# A nanobody on the helical face of an LprI domain

The surface this nanobody covers is a helical face with a hydrophobic centre, built from tryptophan, phenylalanine and aliphatic side chains, and a rim of mostly acidic residues. It belongs to the lysozyme inhibitor LprI N-terminal domain-containing protein of Ralstonia insidiosa. Every structure and outcome here is computed, not measured.

Target: MKEVWERNRLPTTTAQPAQQPSIDPWTAELARQADARIARQNAEAQTQQATIQRRSLNAGRCAELANDRNIITEWLRTAGSDADRARFRVLMQVNQSDLVRYGC

Starting nanobody: QVQLQESGGGLVQAGGSLRLSCAASGITFSKSLAAWYRQTPGKQRERIAIIFPRIPPTYVDSVKGRFTISRDDAKNTMYLQMNSLIPEDTAVYYCNLQGLIGGGLEEFWGRGTQVTVSS

Here is the predicted structure of the unmutated complex.
């Protein structure tokens, strides 16, 4: 069966054929899998771009929230009573909620 | 350079009211832990009211319902409204503030203002 290896040839030389049906089911399945992988990658890239744009729009607010978190962390570390420590934990929860709200 | 300046102390009759002010420069109240302390001769300073960013203030029992701490972020000034004053409230009142300066937590005190409540 000398023509088996000759039938594994891919589309011809210089032209990239646009979405034409392949001759065999194996090649069609590989194309579908490649398309699905590219679609997933594009969707993930769009999600990342939206996140970056939101952070850019809120950059000043996010910097303030990061500074506030540093302050609350120091108050938690140096708290002189359990009552004050509990209040600082509430402040940390508020700060965390704001970070989520502004996409930081 | 951080500075705290108290004002509004003085002599008042029992049952009267006073409002203390503490103006800050070089640091902001809205991002700081701020408090009023008082001291009588021969005793240690007592924290009587503390205001936190974004959560309700707290008070020692002896002043609850009579004293109210607040701040005005636009004026960078903290207040203590003292109502129904009694002779036991006679003390030097101090402004206290804790915040970050240059990445480290720092604590600052005012010079104090005298409050005298006559019977």
């Amino acid at each position: 069966m000398k023509e088996v290896w000759e039938r594994n040839r891919l589309p011809t030389t210089t032209a990239q054929p646009a979405q034409q049906p392949s001759i065999d089911p194996w090649t069609a399945e590989l194309a579908r899998q490649a398309d699905a992988r590219i679609a997933r990658q594009n969707a993930e890239a769009q999600t990342q771009q939206a996140t970056i744009q939101r952070r850019s729009l809120n950059a000043g607010r996010c910097a303030e929230l990061a500074n506030d978190r540093n302050i609350i962390t120091e108050w938690l570390r140096t708290a002189g009573s359990d009552a004050d420590r509990a209040r600082f934990r509430v402040l940390m929860q508020v700060n965390q909620s704001d970070l989520v709200r502004y996409g930081c | 350079q951080v500075q705290l300046q108290e004002s509004g102390g003085g002599l008042v009759q029992a049952g009267g009211s006073l409002r203390l002010s503490c103006a800050a420069s070089g640091i902001t109240f809205s991002k700081s832990l701020a408090a009023w302390y008082r001291q009588t001769p021969g005793k240690q300073r007592e924290r009587i009211a503390i205001i936190f960013p974004r959560i309700p203030p707290t008070y020692v029992d002896s002043v609850k319902g009579r004293f109210t701490i607040s701040r005005d972020d636009a004026k960078n000034t903290m207040y203590l409204q003292m109502n129904s004053l009694i002779p036991e409230d006679t003390a030097v009142y101090y402004c206290n503030l804790q915040g970050l300066i240059g990445g480290g937590l720092e604590e600052f005190w005012g010079r104090g203002t005298q409050v005298t409540v006559s019977s």

Numbering is sequential along each chain, rather than following an antibody scheme. Initially, the binder's Leu33, Phe52, Pro53, Ile55 and Thr58 cover the target's Trp75, Arg87, Phe88 and Leu91, while its Leu100 and Leu105 lie along Ile71, Glu74, Trp75 and Thr78. Binder Lys31, Arg47 and Arg54 form salt bridges with target Asp68, Asp84 and Asp98, respectively.

Each round makes swaps in the binder and is compared with the incumbent, the best design so far.

## The Arg87 patch and its neighbours

Round 1 makes Ile55→Gln + Thr58→Ser, and predicted binding is weaker. Both original CDR2 residues rest on the target's Arg87, with Ile55 also reaching Leu91. The variant has no reliable placement, so reasons are inferences: a polar amide and a smaller side chain may cover this patch poorly.

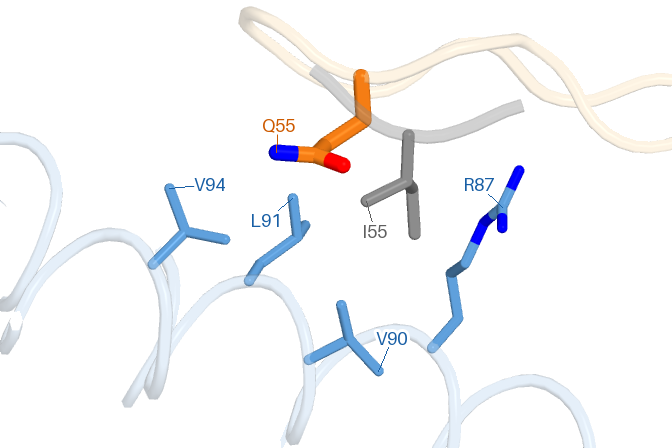
Ile55→Gln near target Arg87, Val90, Leu91 and Val94, with the old side chain gray, the new one orange and target residues blue. These views use one predicted model apiece and draw its polar contacts as dashes; a bond that most other predictions lack is treated as absent in the text.

Round 2, Ser32→Asp + Leu33→Met + Ile55→Val, is predicted to be deleterious. Ser32 only grazes the target's Trp75, whereas Leu33 sits against Trp75 and Phe88. The new binding mode is uncertain; added charge, a more flexible methionine or valine's shorter reach could each contribute.

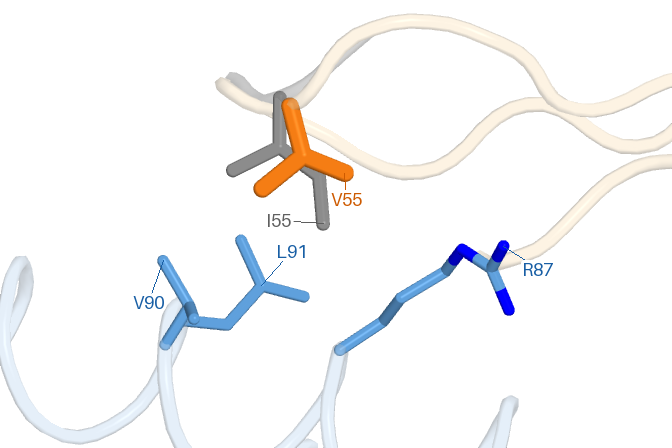
Ile55→Val, overlaid on the earlier pose, near target Arg87, Val90 and Leu91.

In round 3, Phe52→Leu + Ile55→Val weakens predicted binding. Phe52 lies against the target's Arg87 and Phe88, both natural partners for an aromatic ring. The variant cannot be placed with confidence, perhaps because two smaller side chains leave the patch underfilled.

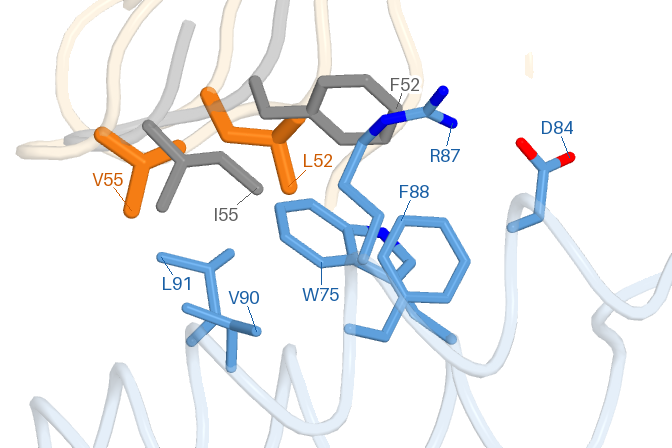
Phe52→Leu + Ile55→Val with target Trp75, Asp84, Arg87, Phe88, Val90 and Leu91.

Round 4 tries Gln98→Phe + Leu105→Lys in CDR3, which is predicted to be damaging. Gln98 just brushes the target's Trp75, and Leu105 covers Trp75 and Thr78. No dependable pose emerges. Phenylalanine may crowd the tryptophan, or lysine may put charge on a nonpolar surface.

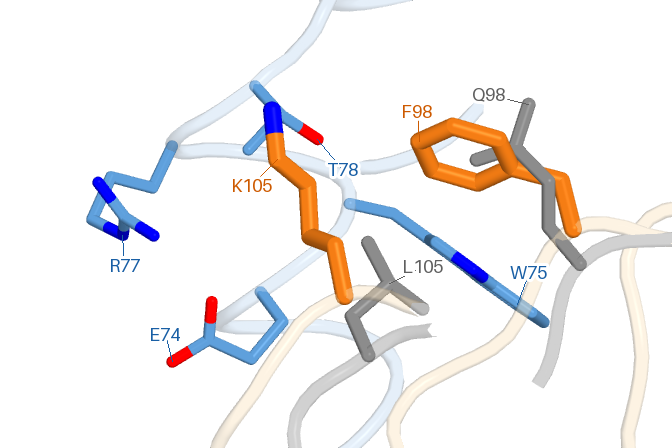
Gln98→Phe + Leu105→Lys, overlaid on the earlier pose, with target Glu74, Trp75, Arg77 and Thr78.

With Ile55→Asp + Thr58→His in round 5, predicted binding is weaker and the arrangement is uncertain. Aspartate might seem a match for the target's Arg87, but position 55 also faces Leu91, where burying a carboxylate is probably costly. Histidine's share cannot be separated out.

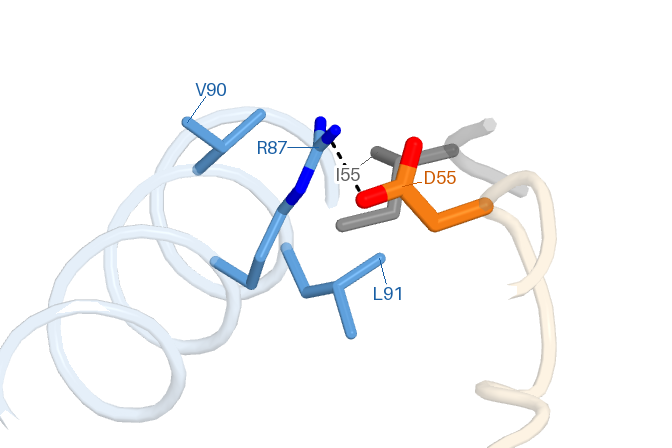
Ile55→Asp beside target Arg87, Val90 and Leu91.

Round 6 makes Ile55→Leu + Thr58→Glu. Predicted binding is stronger, and this becomes the incumbent. Leu55 keeps the target's Arg87 and Leu91 and adds Val90. Glu58 still lies against Arg87 and now forms a salt bridge with it, despite the like charge of nearby Asp84. The binder's Pro56 backbone also gains a hydrogen bond to Arg87, and Lys31 gains contact with target Glu64. Better packing and charge pairing plausibly both help.

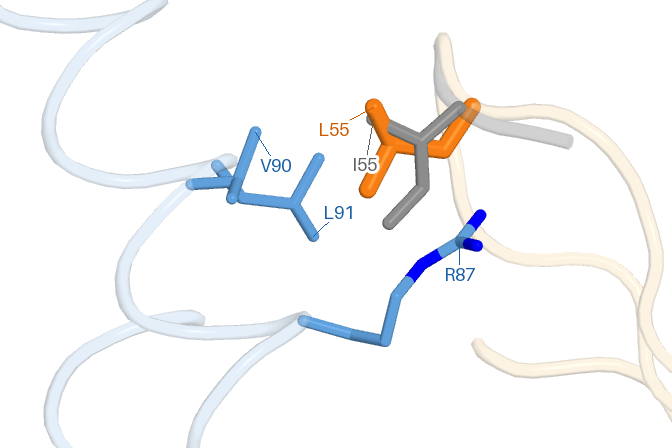
Ile55→Leu against target Arg87, Val90 and Leu91.

## Around Trp75 and Phe88

Round 7, Phe52→Leu + Leu55→Ile, is predicted to be deleterious. It removes the ring from the target's Arg87 and Phe88 and undoes the leucine that reaches Val90. The pose is unresolved, but the result resembles round 3, which also has Leu52.

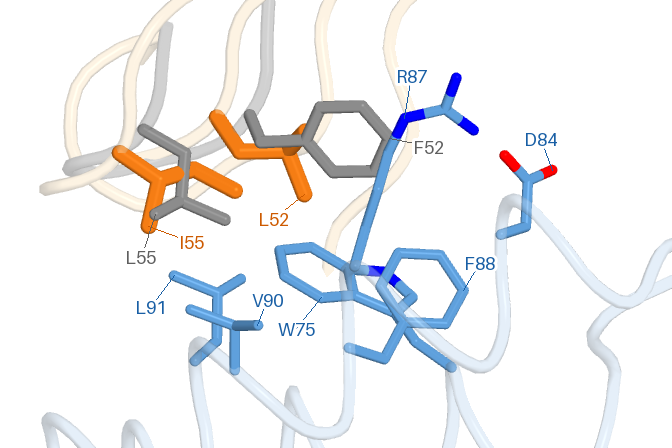
Phe52→Leu + Leu55→Ile with target Trp75, Asp84, Arg87, Phe88, Val90 and Leu91.

Predicted binding is much weaker with round 8's Leu33→Ser + Leu55→Asp. One leucine covers the target's Trp75 and Phe88, the other Arg87, Val90 and Leu91. Making both small and polar likely strips the hydrophobic centre of its partners, and no credible complex results.

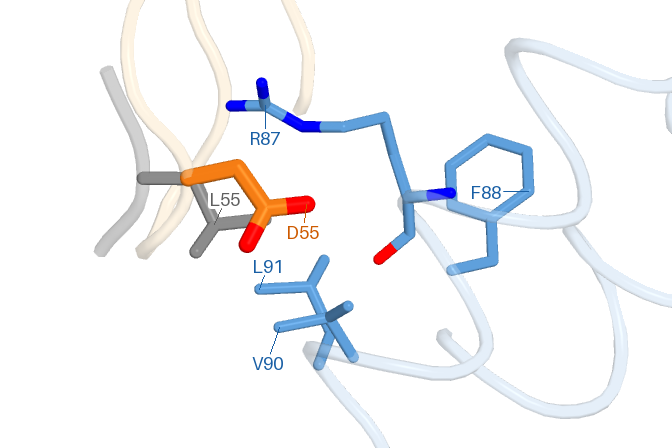
Leu55→Asp, overlaid on the earlier pose, near target Arg87, Phe88, Val90 and Leu91.

Round 9 introduces Leu33→Ile + Gln98→Leu and is predicted to be severely damaging. Both positions face the target's Trp75. Isoleucine branches closer to the backbone, and Leu98 gives up an amide, but without a trustworthy pose the size of the loss is unexplained.

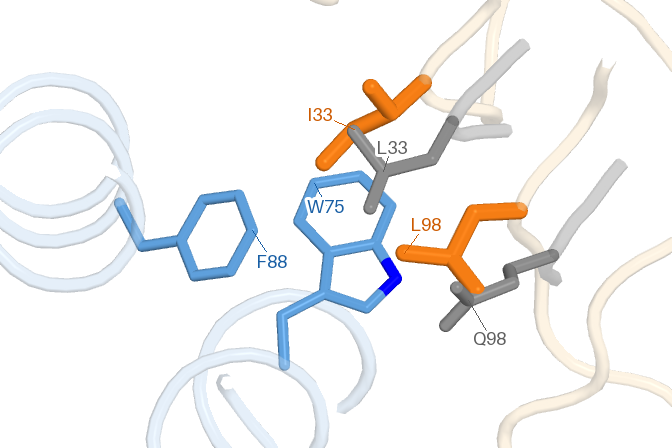
Leu33→Ile + Gln98→Leu beside target Trp75 and Phe88.

In round 10, Phe52→Arg + Leu55→Phe leaves predicted binding far weaker. The variant finds no convincing placement. Arg52 would bring positive charge against the target's Arg87, and Phe55 may be too bulky where leucine meets Val90 and Leu91.

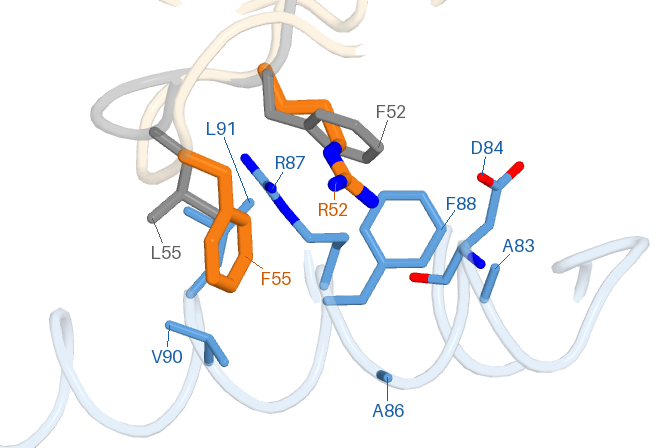
Phe52→Arg + Leu55→Phe, overlaid on the earlier pose, with target Asp84, Arg87, Phe88, Val90 and Leu91.

Round 11, Leu33→Val + Gln98→Asn, is predicted to be strongly deleterious. Each swap shortens a side chain beside the target's Trp75 while keeping its character. The resulting pose is doubtful, and the old contacts do not show why such modest changes cost so much.

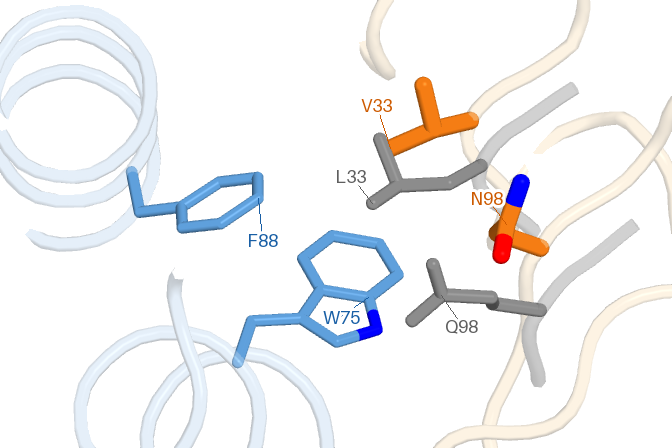
Leu33→Val + Gln98→Asn beside target Trp75 and Phe88.

## CDR3 and the Ile71 helix

Round 12 makes Gln98→Asn + Leu100→Gln, which is predicted to be advantageous and gives a new incumbent. Asn98 hydrogen-bonds to the target's Trp75, which glutamine only grazed. In the outgoing incumbent, Leu100 rests on Asn70 and Ile71; Gln100 keeps Ile71 and hydrogen-bonds to Asn67. The binder's Leu105 also picks up Ile71. Amides seem to suit this partly polar edge, although round 11 shows that Asn98 alone guarantees nothing.

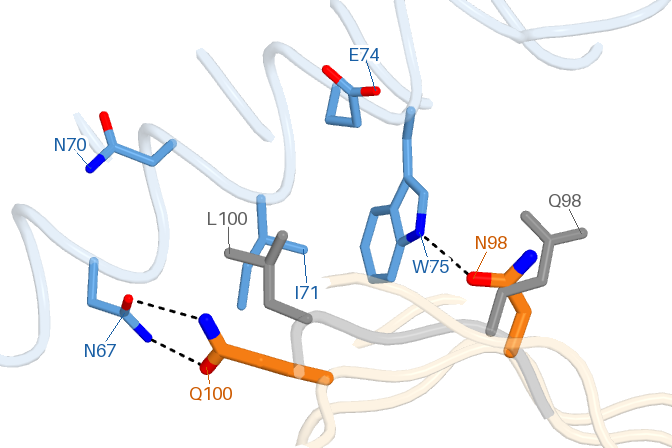
Gln98→Asn + Leu100→Gln with target Asn67, Asn70, Ile71, Glu74 and Trp75.

Round 13 brings Leu33→Val + Ile101→Ala + Leu105→Val. Predicted binding is stronger, and all three are carried forward. Val33 retains the target's Trp75 and Phe88, and Val105 keeps Ile71 and Glu74 but leaves Trp75. Position 101 has no persistent contact before or after. The binder's Phe52 gains Asp84 while Leu55 loses Val90, suggesting a small repositioning, though the contacts do not clearly explain the gain. Round 11's Val33 and Asn98 are now both present, so their effect evidently depends on the surrounding residues.

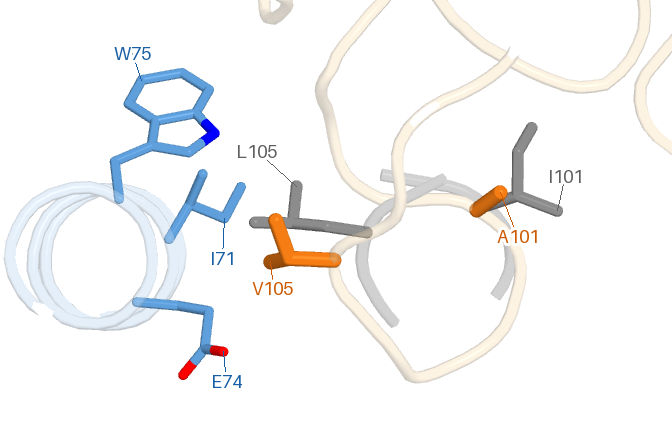
Ile101→Ala + Leu105→Val with target Ile71, Glu74 and Trp75.

## The acidic rim and loop edges

Round 14, Val33→Glu + Pro53→Asp + Arg54→Tyr, makes predicted binding much weaker, with no reliable pose. Val33 and Pro53 both cover the target's Trp75, and Arg54 pairs with its Asp98. Acids against the aromatic centre and a lost salt bridge are both plausible causes.

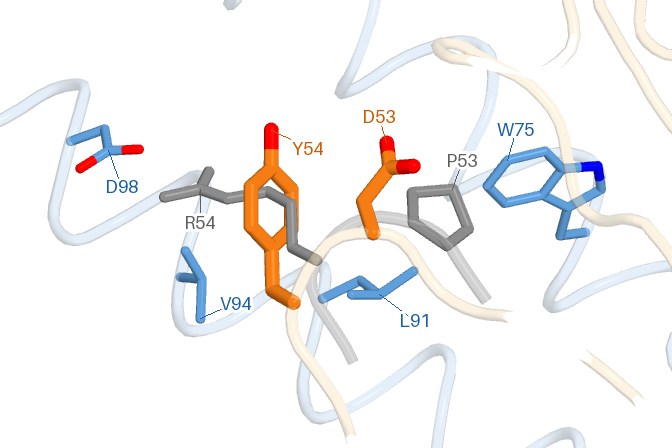
Pro53→Asp + Arg54→Tyr, overlaid on the earlier pose, with target Trp75, Leu91, Val94 and Asp98.

Round 15's Thr28→Ile + Gly102→Ser is predicted to be neutral, and the incumbent stays. Neither position holds a lasting contact with the target before or after, which probably explains the indifference.

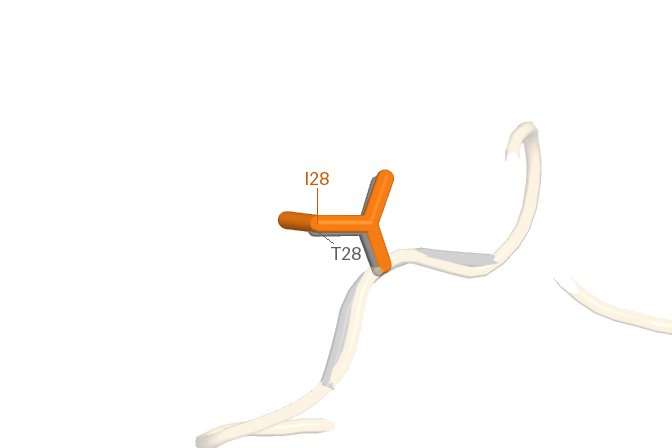
Thr28→Ile, with no target residue close enough to be drawn.

For Lys31→Arg + Val105→Leu in round 16, predicted binding is far weaker. Lys31 forms salt bridges with the target's Glu64 and Asp68, while Val105 rests on Ile71 and Glu74. The variant's placement is uncertain. Arginine keeps the charge and earlier incumbents carry Leu105, so a poorer fit of the larger side chains in this setting is only a guess.

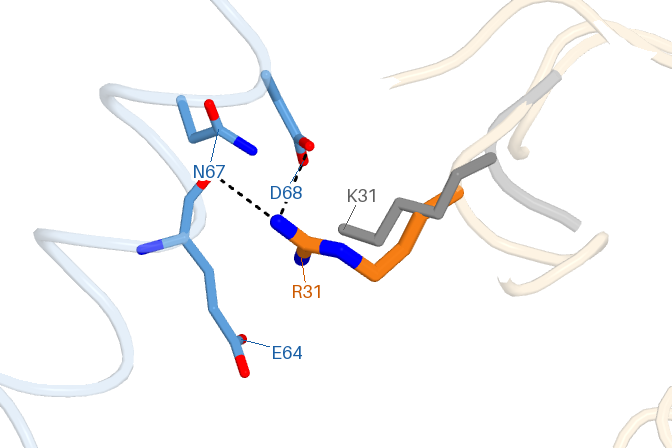
Lys31→Arg near target Glu64, Asn67 and Asp68.

Round 17 makes Ser30→Arg + Glu106→Arg, which is predicted to be tolerated without displacing the incumbent. Neither original residue touches the target consistently. Arg30 gains a salt bridge to Glu64, while Arg106 stays clear. The bridge may add little because the binder's Lys31 already engages that glutamate.

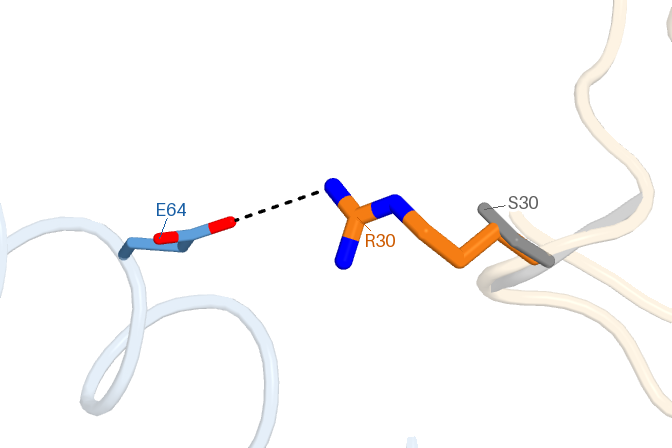
Ser30→Arg beside target Glu64.

## The whole interface

The best design is the incumbent from round 13, carrying Leu33→Val + Ile55→Leu + Thr58→Glu + Gln98→Asn + Leu100→Gln + Ile101→Ala + Leu105→Val. Its interface is confidently modelled, and its predicted binding is far stronger than the starting nanobody's.

Final nanobody: QVQLQESGGGLVQAGGSLRLSCAASGITFSKSVAAWYRQTPGKQRERIAIIFPRLPPEYVDSVKGRFTISRDDAKNTMYLQMNSLIPEDTAVYYCNLNGQAGGGVEEFWGRGTQVTVSS

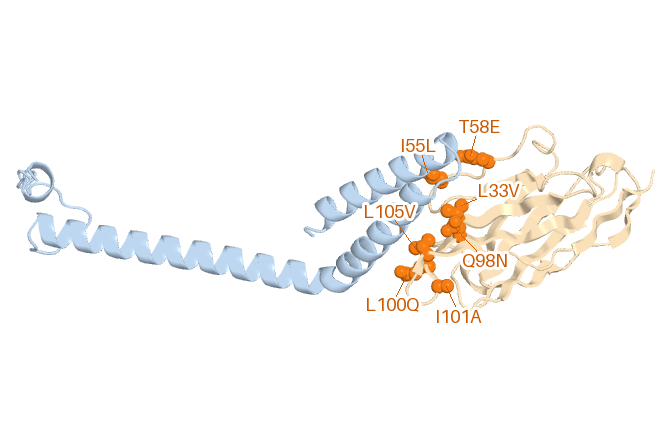
The final complex, with the target pale blue, the binder pale orange and side chains that differ from the start as orange spheres.

The predictions favor nonpolar cover for the target's centre: binder Val33 and Pro53 on Trp75, an aromatic Phe52 on Arg87 and Phe88, Leu55 on Leu91, and a compact Val105 on Ile71. At the edge they favor amides, with Asn98 bonding to Trp75 and Gln100 to Asn67. Around the rim they favor complementary charges: binder Lys31 for Glu64 and Asp68, Arg47 for Asp84, Arg54 for Asp98, and Glu58 for Arg87.

They disfavor combinations that put polar or charged side chains at binder positions 33 and 55, remove the ring at 52, or enlarge 31 and 105 together. The swaps tried at 28, 30, 102 and 106 offer no net gain. Because every round changes several residues, these preferences apply to combinations, and even a conservative swap needs judging alongside its neighbours.